The target was a tyrosine-protein kinase from Cannabaceae, possibly a single domain of it.

Target sequence: MRLKVAKETANAITYLHTAFARPIIHRGIAPSNIFIDKDSIPKLCNFDQAITIPEGETHVEVDRVTGTYSYLEHAYALSGIVTEHTDIYSFGVVLLFLISGKRPSCSIIHDDEQQKEGGINEEKEVQLQAFLKLAWSCLKENGEDRPLMIDVAKELVKIERSSR

Starting minibinder sequence: MKFSLEDLKNLEGVTAEDVIELMEEARKKNEESDSPSVTEEEYQLLIIQTPGIGISVTDDGPVLTLPDGSRARKDENGRFVEV

Predicted complex (target, then binder):
Amino acid sequence: MRLKVAKETANAITYLHTAFARPIIHRGIAPSNIFIDKDSIPKLCNFDQAITIPEGETHVEVDRVTGTYSYLEHAYALSGIVTEHTDIYSFGVVLLFLISGKRPSCSIIHDDEQQKEGGINEEKEVQLQAFLKLAWSCLKENGEDRPLMIDVAKELVKIERSSR
Amino acid sequence: MKFSLEDLKNLEGVTAEDVIELMEEARKKNEESDSPSVTEEEYQLLIIQTPGIGISVTDDGPVLTLPDGSRARKDENGRFVEV
């Protein structure tokens, strides 16, 4: 179920980034803005702070930084610089949240140690490692080193299929 | 039609009541014509400016959840239809 939620959330962000004439950047990708219905379908919400990157530009600089601080890309949080990479970083933190069930912090790694007992077989371990690798790729310090959201969504499909 | 998606360009905010009215006008427009009930620009403005709107993207494509809880999508002809 966590992988389905991750995949479909990535699809929603990809839609914002690619389906319009110019990318729409949410700026607030976090669990508090992702609502899951009774059919386990994630709904991305709260677009009041979303911003469109203008024609001919690669970024927008904003006066006020909004969103949940622990989910914010460094460049955006400190300088108000908004790009497609802004949402990609925040989604990487959401992926870590989906694994641990906790808000992101330096302690996420410690909780991983406690959850190894029982219930993880070899196939699920491969999926988990692929999922973690993807999350870390979204969290690279330089935005240009991160995947595009469409590539993130494609990788989640591949990870889901590897559970056969 | 008293209120249209074009009016979004001139409003400082959009309420849930405004969205319900827009959906009713879009539904009526669909009955009168085969042409798109919204442009791409109007669709984008609806998403950005409507408080409480949600987006889900499944295998069947994008679906908007409107402030009243109803669901809508843009069909292959560009018409804004209830799901």
């Amino acid at each position: 179920m966590r992988l389905k939620v991750a995949k479909e959330t990535a699809n929603a962000i990809t839609y914002l980034h690619t389906a319009f004439a110019r990318p729409i950047i949410h700026r607030g990708i976090a669990p508090s803005n992702i609502f899951i219905d009774k059919d386990s379908i994630p709904k991305l919400c709260n677009f009041d702070q979303a911003i469109t990157i203008p024609e001919g530009e690669t970024h927008v600089e904003v006066d006020r930084v909004t969103g949940t601080y622990s989910y914010l890309e460094h460049a955006y949080a400190l300088s108000g610089i908004v790009t497609e990479h802004t949402d990609i970083y925040s989604f990487g933190v959401v992926l870590l949240f989906l694994i641990s069930g906790k808000r992101p912090s330096c302690s996420i790694i410690h909780d991983d140690e406690q959850q190894k007992e029982g219930g993880i077989n070899e196939e699920k371990e491969v999926q988990l490692q692929a999922f973690l690798k993807l999350a870390w790729s979204c969290l690279k310090e330089n935005g240009e080193d991160r995947p595009l959201m469409i590539d993130v969504a494609k990788e989640l499909v591949k990870i889901e299929r590897s559970s056969r | 039609m008293k209120f249209s998606l074009e009016d979004l360009k001139n409003l400082e905010g959009v309420t849930a009541e405004d969205v319900i009215e827009l959906m009713e006008e879009a539904r009526k427009k669909n009955e009168e014509s085969d042409s798109p009930s919204v442009t791409e620009e109007e669709y984008q403005l609806l998403i950005i400016q409507t408080p409480g709107i949600g987006i889900s993207v499944t295998d069947d494509g994008p679906v908007l959840t409107l402030p009243d809880g109803s669901r809508a999508r843009k069909d292959e002809n560009g018409r804004f239809v209830e799901v």

All structures were modelled, and every verdict on binding is a prediction drawn from them, not a measurement.

The first mutant carried I48K, in the binder's third helix, where Ile48 had lightly grazed the target's Ile24, Phe47, Asp48, Ala50 and Thr52. Predicted binding was reduced, and the starting design remained the incumbent. No reliable pose emerged, but a charged lysine probably suited these largely nonpolar surroundings poorly.

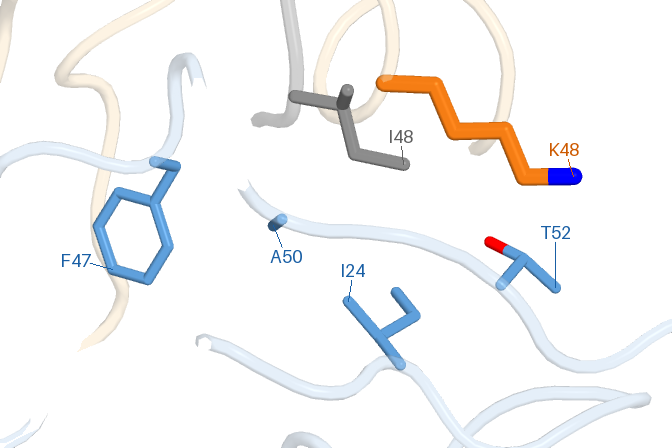
I48K overlaid on the earlier pose near target Ile24, Phe47, Ala50 and Thr52, with the old side chain gray, the new one orange and target residues blue. Here and below, any dashes link polar atoms that lie close in one sampled model; a bond that most other predictions lack is treated as absent in the text.

The next mutant combined I47W and I48Q in that helix with T65Q in the second strand. Ile47 had packed against the target's Phe20 and Phe47, Ile48 had made only glancing contacts, and Thr65 had rested on target Lys43. The calculation disfavored the combination and left its placement uncertain. Tryptophan's bulk or the polarity of Gln48 may have disturbed the hydrophobic patch.

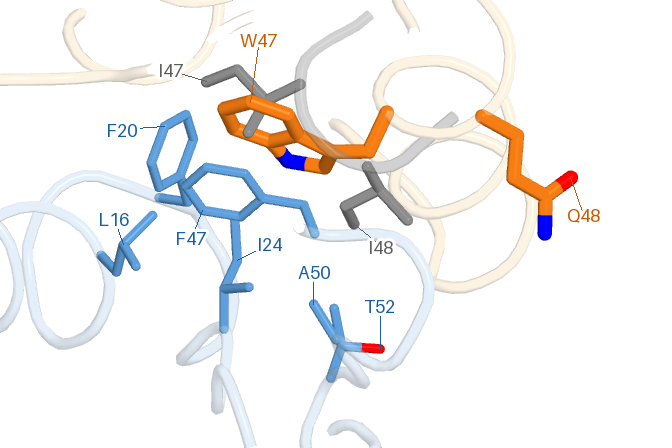
I47W and I48Q with target Leu16, Phe20, Ile24 and Phe47.

G54A added a methyl group to the binder's first strand, where glycine had skimmed target Lys43, Leu44, Cys45 and Phe47. Predicted binding improved, and this mutant became the incumbent. Ala54 packed on Lys43 and, being less flexible than glycine, may also have steadied the strand. Contacts in the third helix shifted too: Glu41 reached target Ala21, and Leu45 reached Ile24 and Thr52. Binder Tyr43 lost its hydrogen bond to Tyr15 and its packing on Phe20, while Gln44 left Ile24.

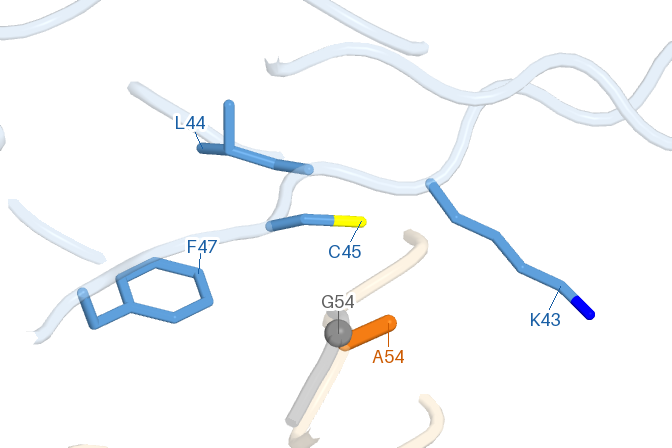
G54A beside target Lys43, Leu44, Cys45 and Phe47.

I48L, V57L and P62K were then made together. In the incumbent, Ile48 lay against the target's Phe20, Val57 of the first strand against Asn11, Ala12 and Tyr15, and Pro62 of the second strand against Tyr15. The modelled interaction became much weaker, with no dependable pose. Even the conservative leucines changed side-chain shape, and lysine removed a compact ring from beside Tyr15, so any of the three could have been responsible.

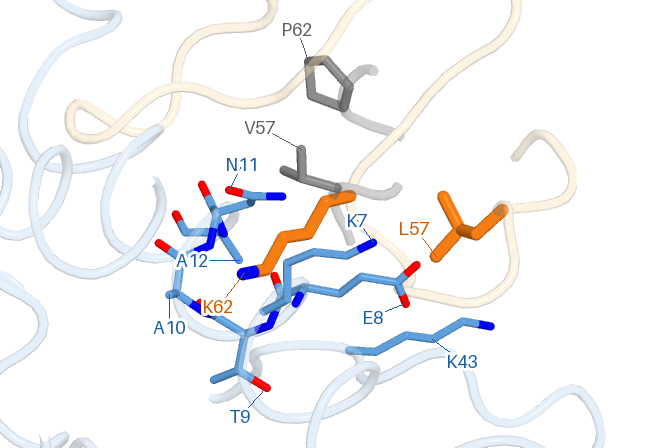
V57L and P62K overlaid on the earlier pose near target Glu8, Asn11, Ala12 and Lys43.

E41W placed a large aromatic residue in the third helix, where glutamate had touched target Ala21. The substitution was predicted to be tolerated, with binding essentially unchanged, and was not kept. Trp41 spread across Ala21, Arg22, Ile24 and Thr52, so a wider footprint did not by itself bring a computed gain.

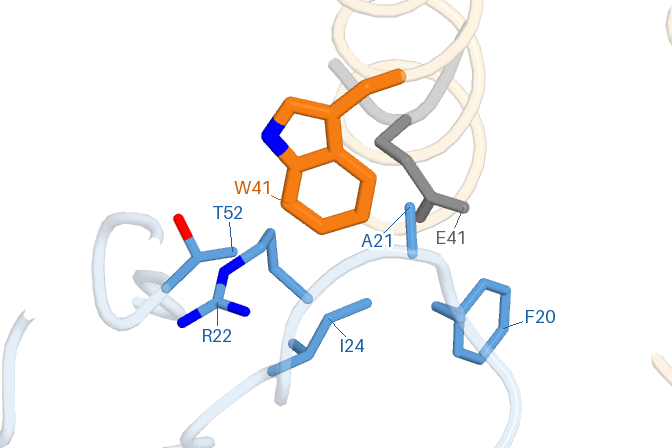
E41W, with the old binder overlaid on the new pose, near target Ala21, Arg22, Ile24 and Thr52.

V57I lengthened by one carbon the binder side chain that sat against target Asn11, Ala12 and Tyr15. This mutant underperformed the incumbent in silico and could not be positioned with confidence. Isoleucine preserves valine's branching and hydrophobicity, which suggested that space against this target helix was tight, as did the earlier mutant containing Leu57.

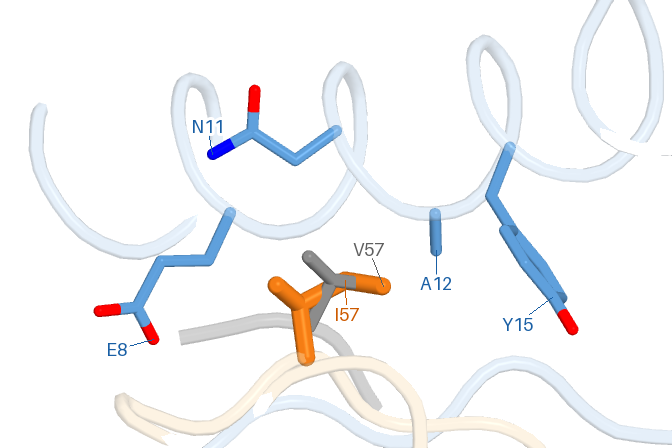
V57I facing target Glu8, Asn11, Ala12 and Tyr15.

Another mutant brought together D7N, Q49N and I53A. Asp7, in the first helix, had no lasting target contact. Gln49, in the third, hydrogen-bonded to the backbone of target Ala50, and the loop residue Ile53 brushed the target from Leu44 to Phe47. The set was predicted to be severely damaging and gave no trustworthy complex. The shorter asparagine may have fallen short of Ala50, although its effect could not be separated from the others.

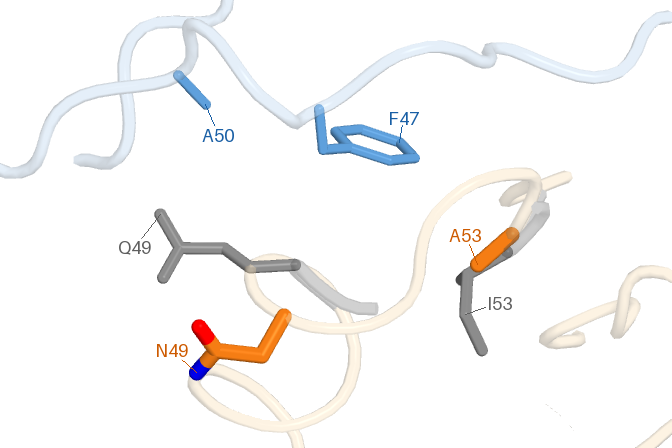
I53A and Q49N near target Phe47 and Ala50.

Q44L, I53H and S56Q followed. Gln44 in the third helix had packed on the target's Phe20, Ile53 had made only marginal contact, and Ser56 in the first strand had lain against target Lys43. Predicted binding fell sharply, and the binding mode was unresolved. Histidine or the longer glutamine might have disrupted the strand's approach, but no substitution could be singled out.

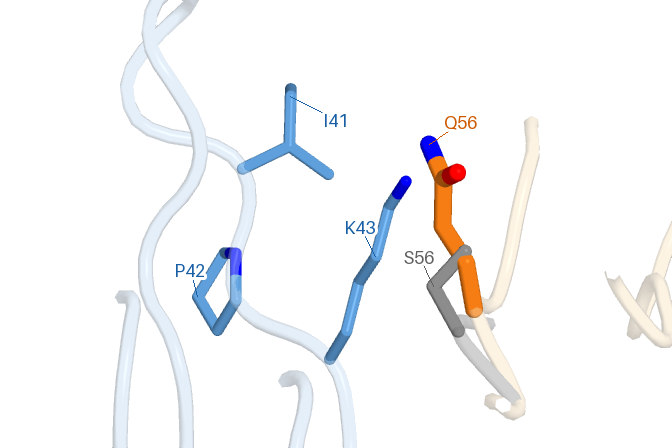
S56Q alongside target Ile41, Pro42 and Lys43.

E41S, I48A and S56A trimmed binder side chains that had touched target Ala21, Phe20 and Lys43, respectively. The calculation strongly disfavored this mutant and found no convincing pose. Loss of hydrophobic bulk at position 48 was a plausible contributor, as was loss of the hydroxyl at 56.

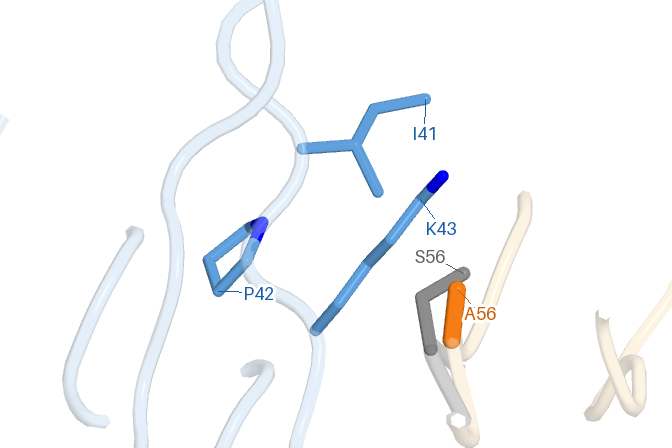
S56A alongside target Ile41, Pro42 and Lys43.

L45F, I48T and I53V altered the third helix and the loop after it. Leu45 had packed on the target's Ile24 and Thr52, Ile48 on Phe20, and Ile53 only loosely near Phe47. Together they underperformed by a wide margin in silico, leaving the docking uncertain. Every replacement of Ile48 had now accompanied a predicted loss, suggesting that its shape and hydrophobicity mattered, though only lysine had been tested alone.

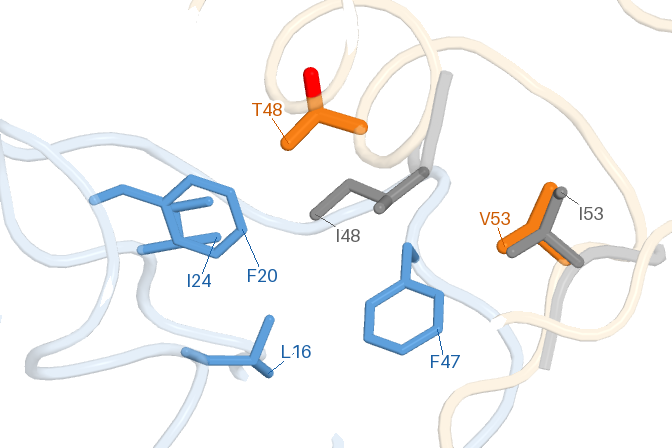
I53V and I48T near target Leu16, Phe20, Ile24 and Phe47.

Q49E exchanged an amide for a carboxylate at the binder residue that hydrogen-bonded to the backbone of target Ala50. The modelled interaction weakened, and no firm pose was obtained. Glutamate has glutamine's length but cannot donate a hydrogen bond, and its charge may also have been unwelcome near target Asp48.

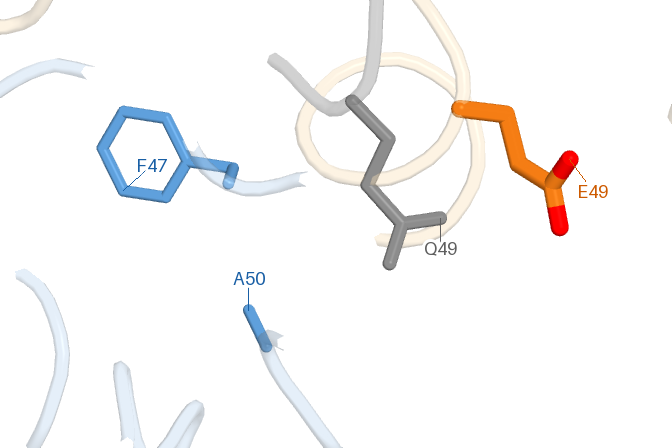
Q49E near target Phe47 and Ala50.

I55M changed a first-strand residue that packed on the target's Tyr15 and Phe47 and paired, backbone to backbone, with Leu44. The substitution was predicted to be damaging, and the mutant's position was poorly defined. Methionine could in principle make the same backbone bond, so the likelier loss was isoleucine's β-branched shape, which favors strands and packs more rigidly.

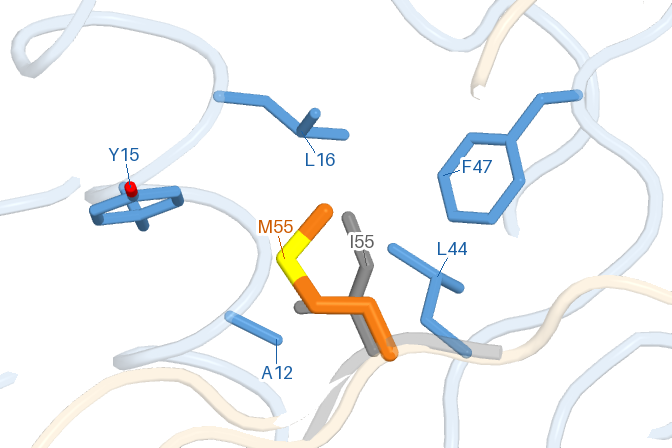
I55M among target Ala12, Tyr15, Leu16, Leu44 and Phe47.

Q49M put a nonpolar side chain of similar length in place of the glutamine bonded to the target's Ala50 backbone. Predicted binding was reduced, without a reliable model of the complex. Taken with the glutamate and asparagine mutants, this suggested that the site needed both glutamine's reach and its amide.

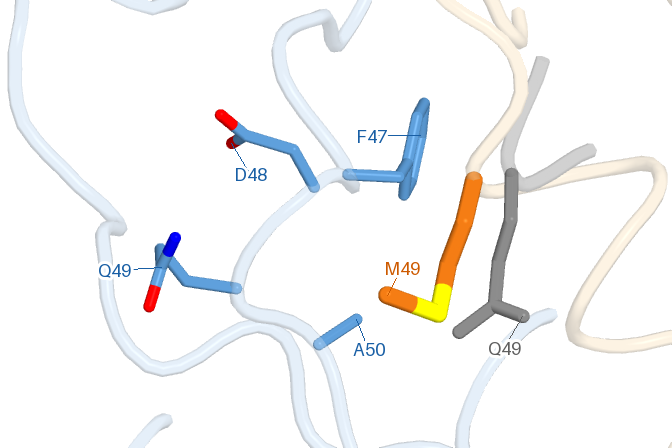
Q49M near target Phe47, Asp48, Gln49 and Ala50.

P62R replaced the second-strand proline that rested on target Tyr15. The calculation heavily disfavored it and settled on no clear pose. Like lysine earlier, arginine traded a compact ring for a long, positively charged chain, and probably sacrificed both packing and backbone restraint.

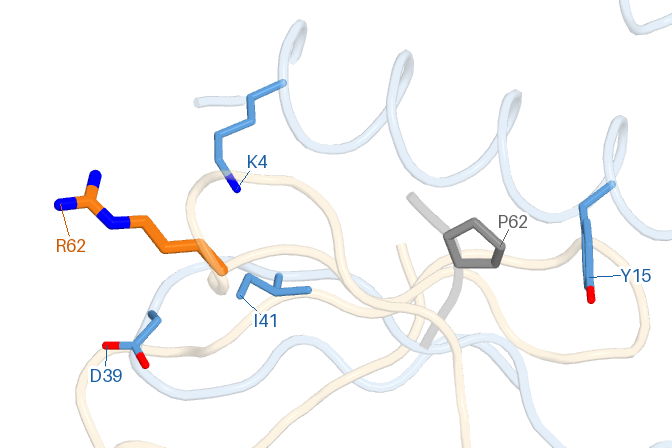
P62R overlaid on the earlier pose near target Lys4, Tyr15, Asp39 and Ile41.

Q44F introduced an aromatic ring into the third helix, where glutamine had packed on the target's Phe20. The modelled interaction became much stronger, and the mutant took over as incumbent. Phe44 contacted Tyr15, Phe20 and Ile24, apparently filling a hydrophobic site that suited a broad ring better than a polar amide. Leucine here had been part of a disfavored combination, so hydrophobicity alone could not be assumed to suffice. Elsewhere, binder Glu41 gained contact with Phe20 and Arg22, Leu45 moved from Ile24 and Thr52 to Ala50, and Ile55 lost contact with Tyr15.

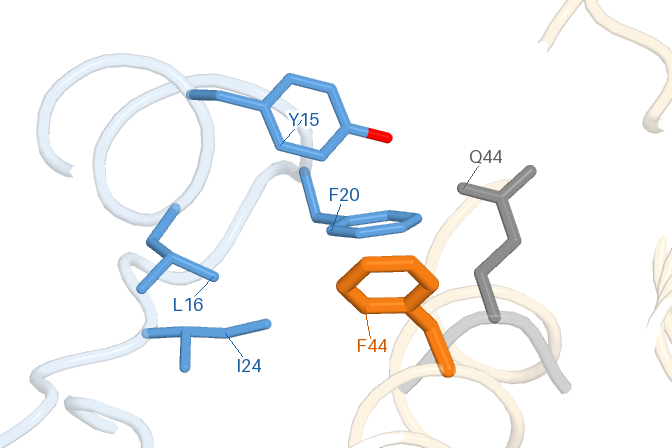
Q44F with target Tyr15, Leu16, Phe20 and Ile24.

M1S, E41A and A72V were made on this background. Neither Met1 at the binder's N-terminus nor Ala72 in its third strand touched the target consistently, whereas Glu41 packed on target Phe20, Arg22 and Thr52 and formed a salt bridge with Arg22. The mutant outperformed the incumbent in silico and replaced it. Ser1 and Val72 stayed clear of the interface, and Ala41 kept only the Phe20 contact. However, binder Val38 now packed on Arg22 and Leu45 on Ile51, and Glu42 formed a salt bridge with Arg22. A small, helix-favoring alanine may have let the helix settle differently, but the gain could not be assigned to one substitution.

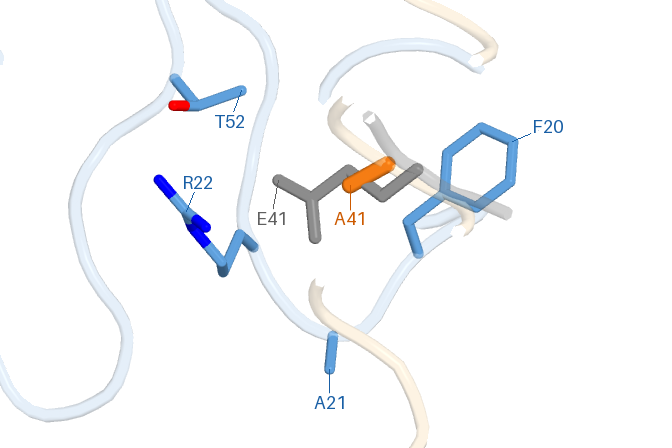
E41A near target Phe20, Ala21, Arg22 and Thr52.

This last mutant was the best overall. It carried M1S, E41A, Q44F, G54A and A72V, had a confidently modelled interface, and was predicted to bind far better than the starting design.

Final sequence: SKFSLEDLKNLEGVTAEDVIELMEEARKKNEESDSPSVTEAEYFLLIIQTPGIAISVTDDGPVLTLPDGSRVRKDENGRFVEV

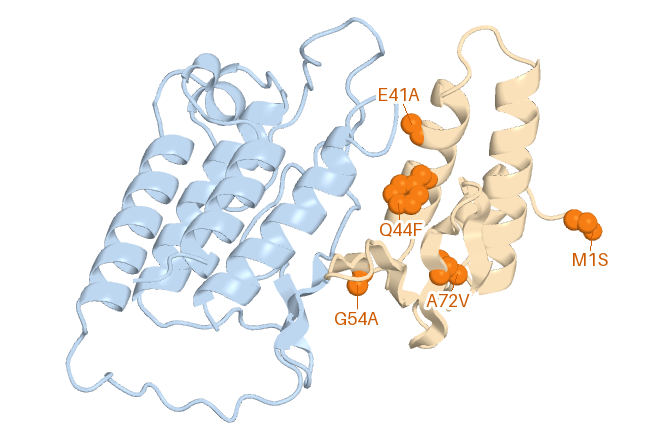
The final complex, with the target pale blue, the binder pale orange and side chains that differ from the start shown as orange spheres.

For this target, the predictions favored a helix covering a hydrophobic patch and a strand pairing with the target's backbone. On the binder's helix, they favored phenylalanine at 44 against Tyr15, Phe20 and Ile24, isoleucine at 48 against Phe47, and glutamine at 49 to hydrogen-bond with the backbone of Phe47 and Ala50. Leu45 added packing on Ala50 and Ile51, while Val38 and Glu42 engaged Arg22. Position 41 was more permissive, accommodating glutamate, tryptophan or alanine.

Along the binder's strands, the calculations preferred alanine to glycine at 54 beside Lys43, β-branched isoleucine at 55 where the backbone paired with Leu44, compact valine at 57 against Asn11 and Ala12, and proline at 62 against Tyr15. They argued against positive charge at 48 or 62, loss of the amide at 49, a flexible methionine at 55, and even slight enlargement at 57.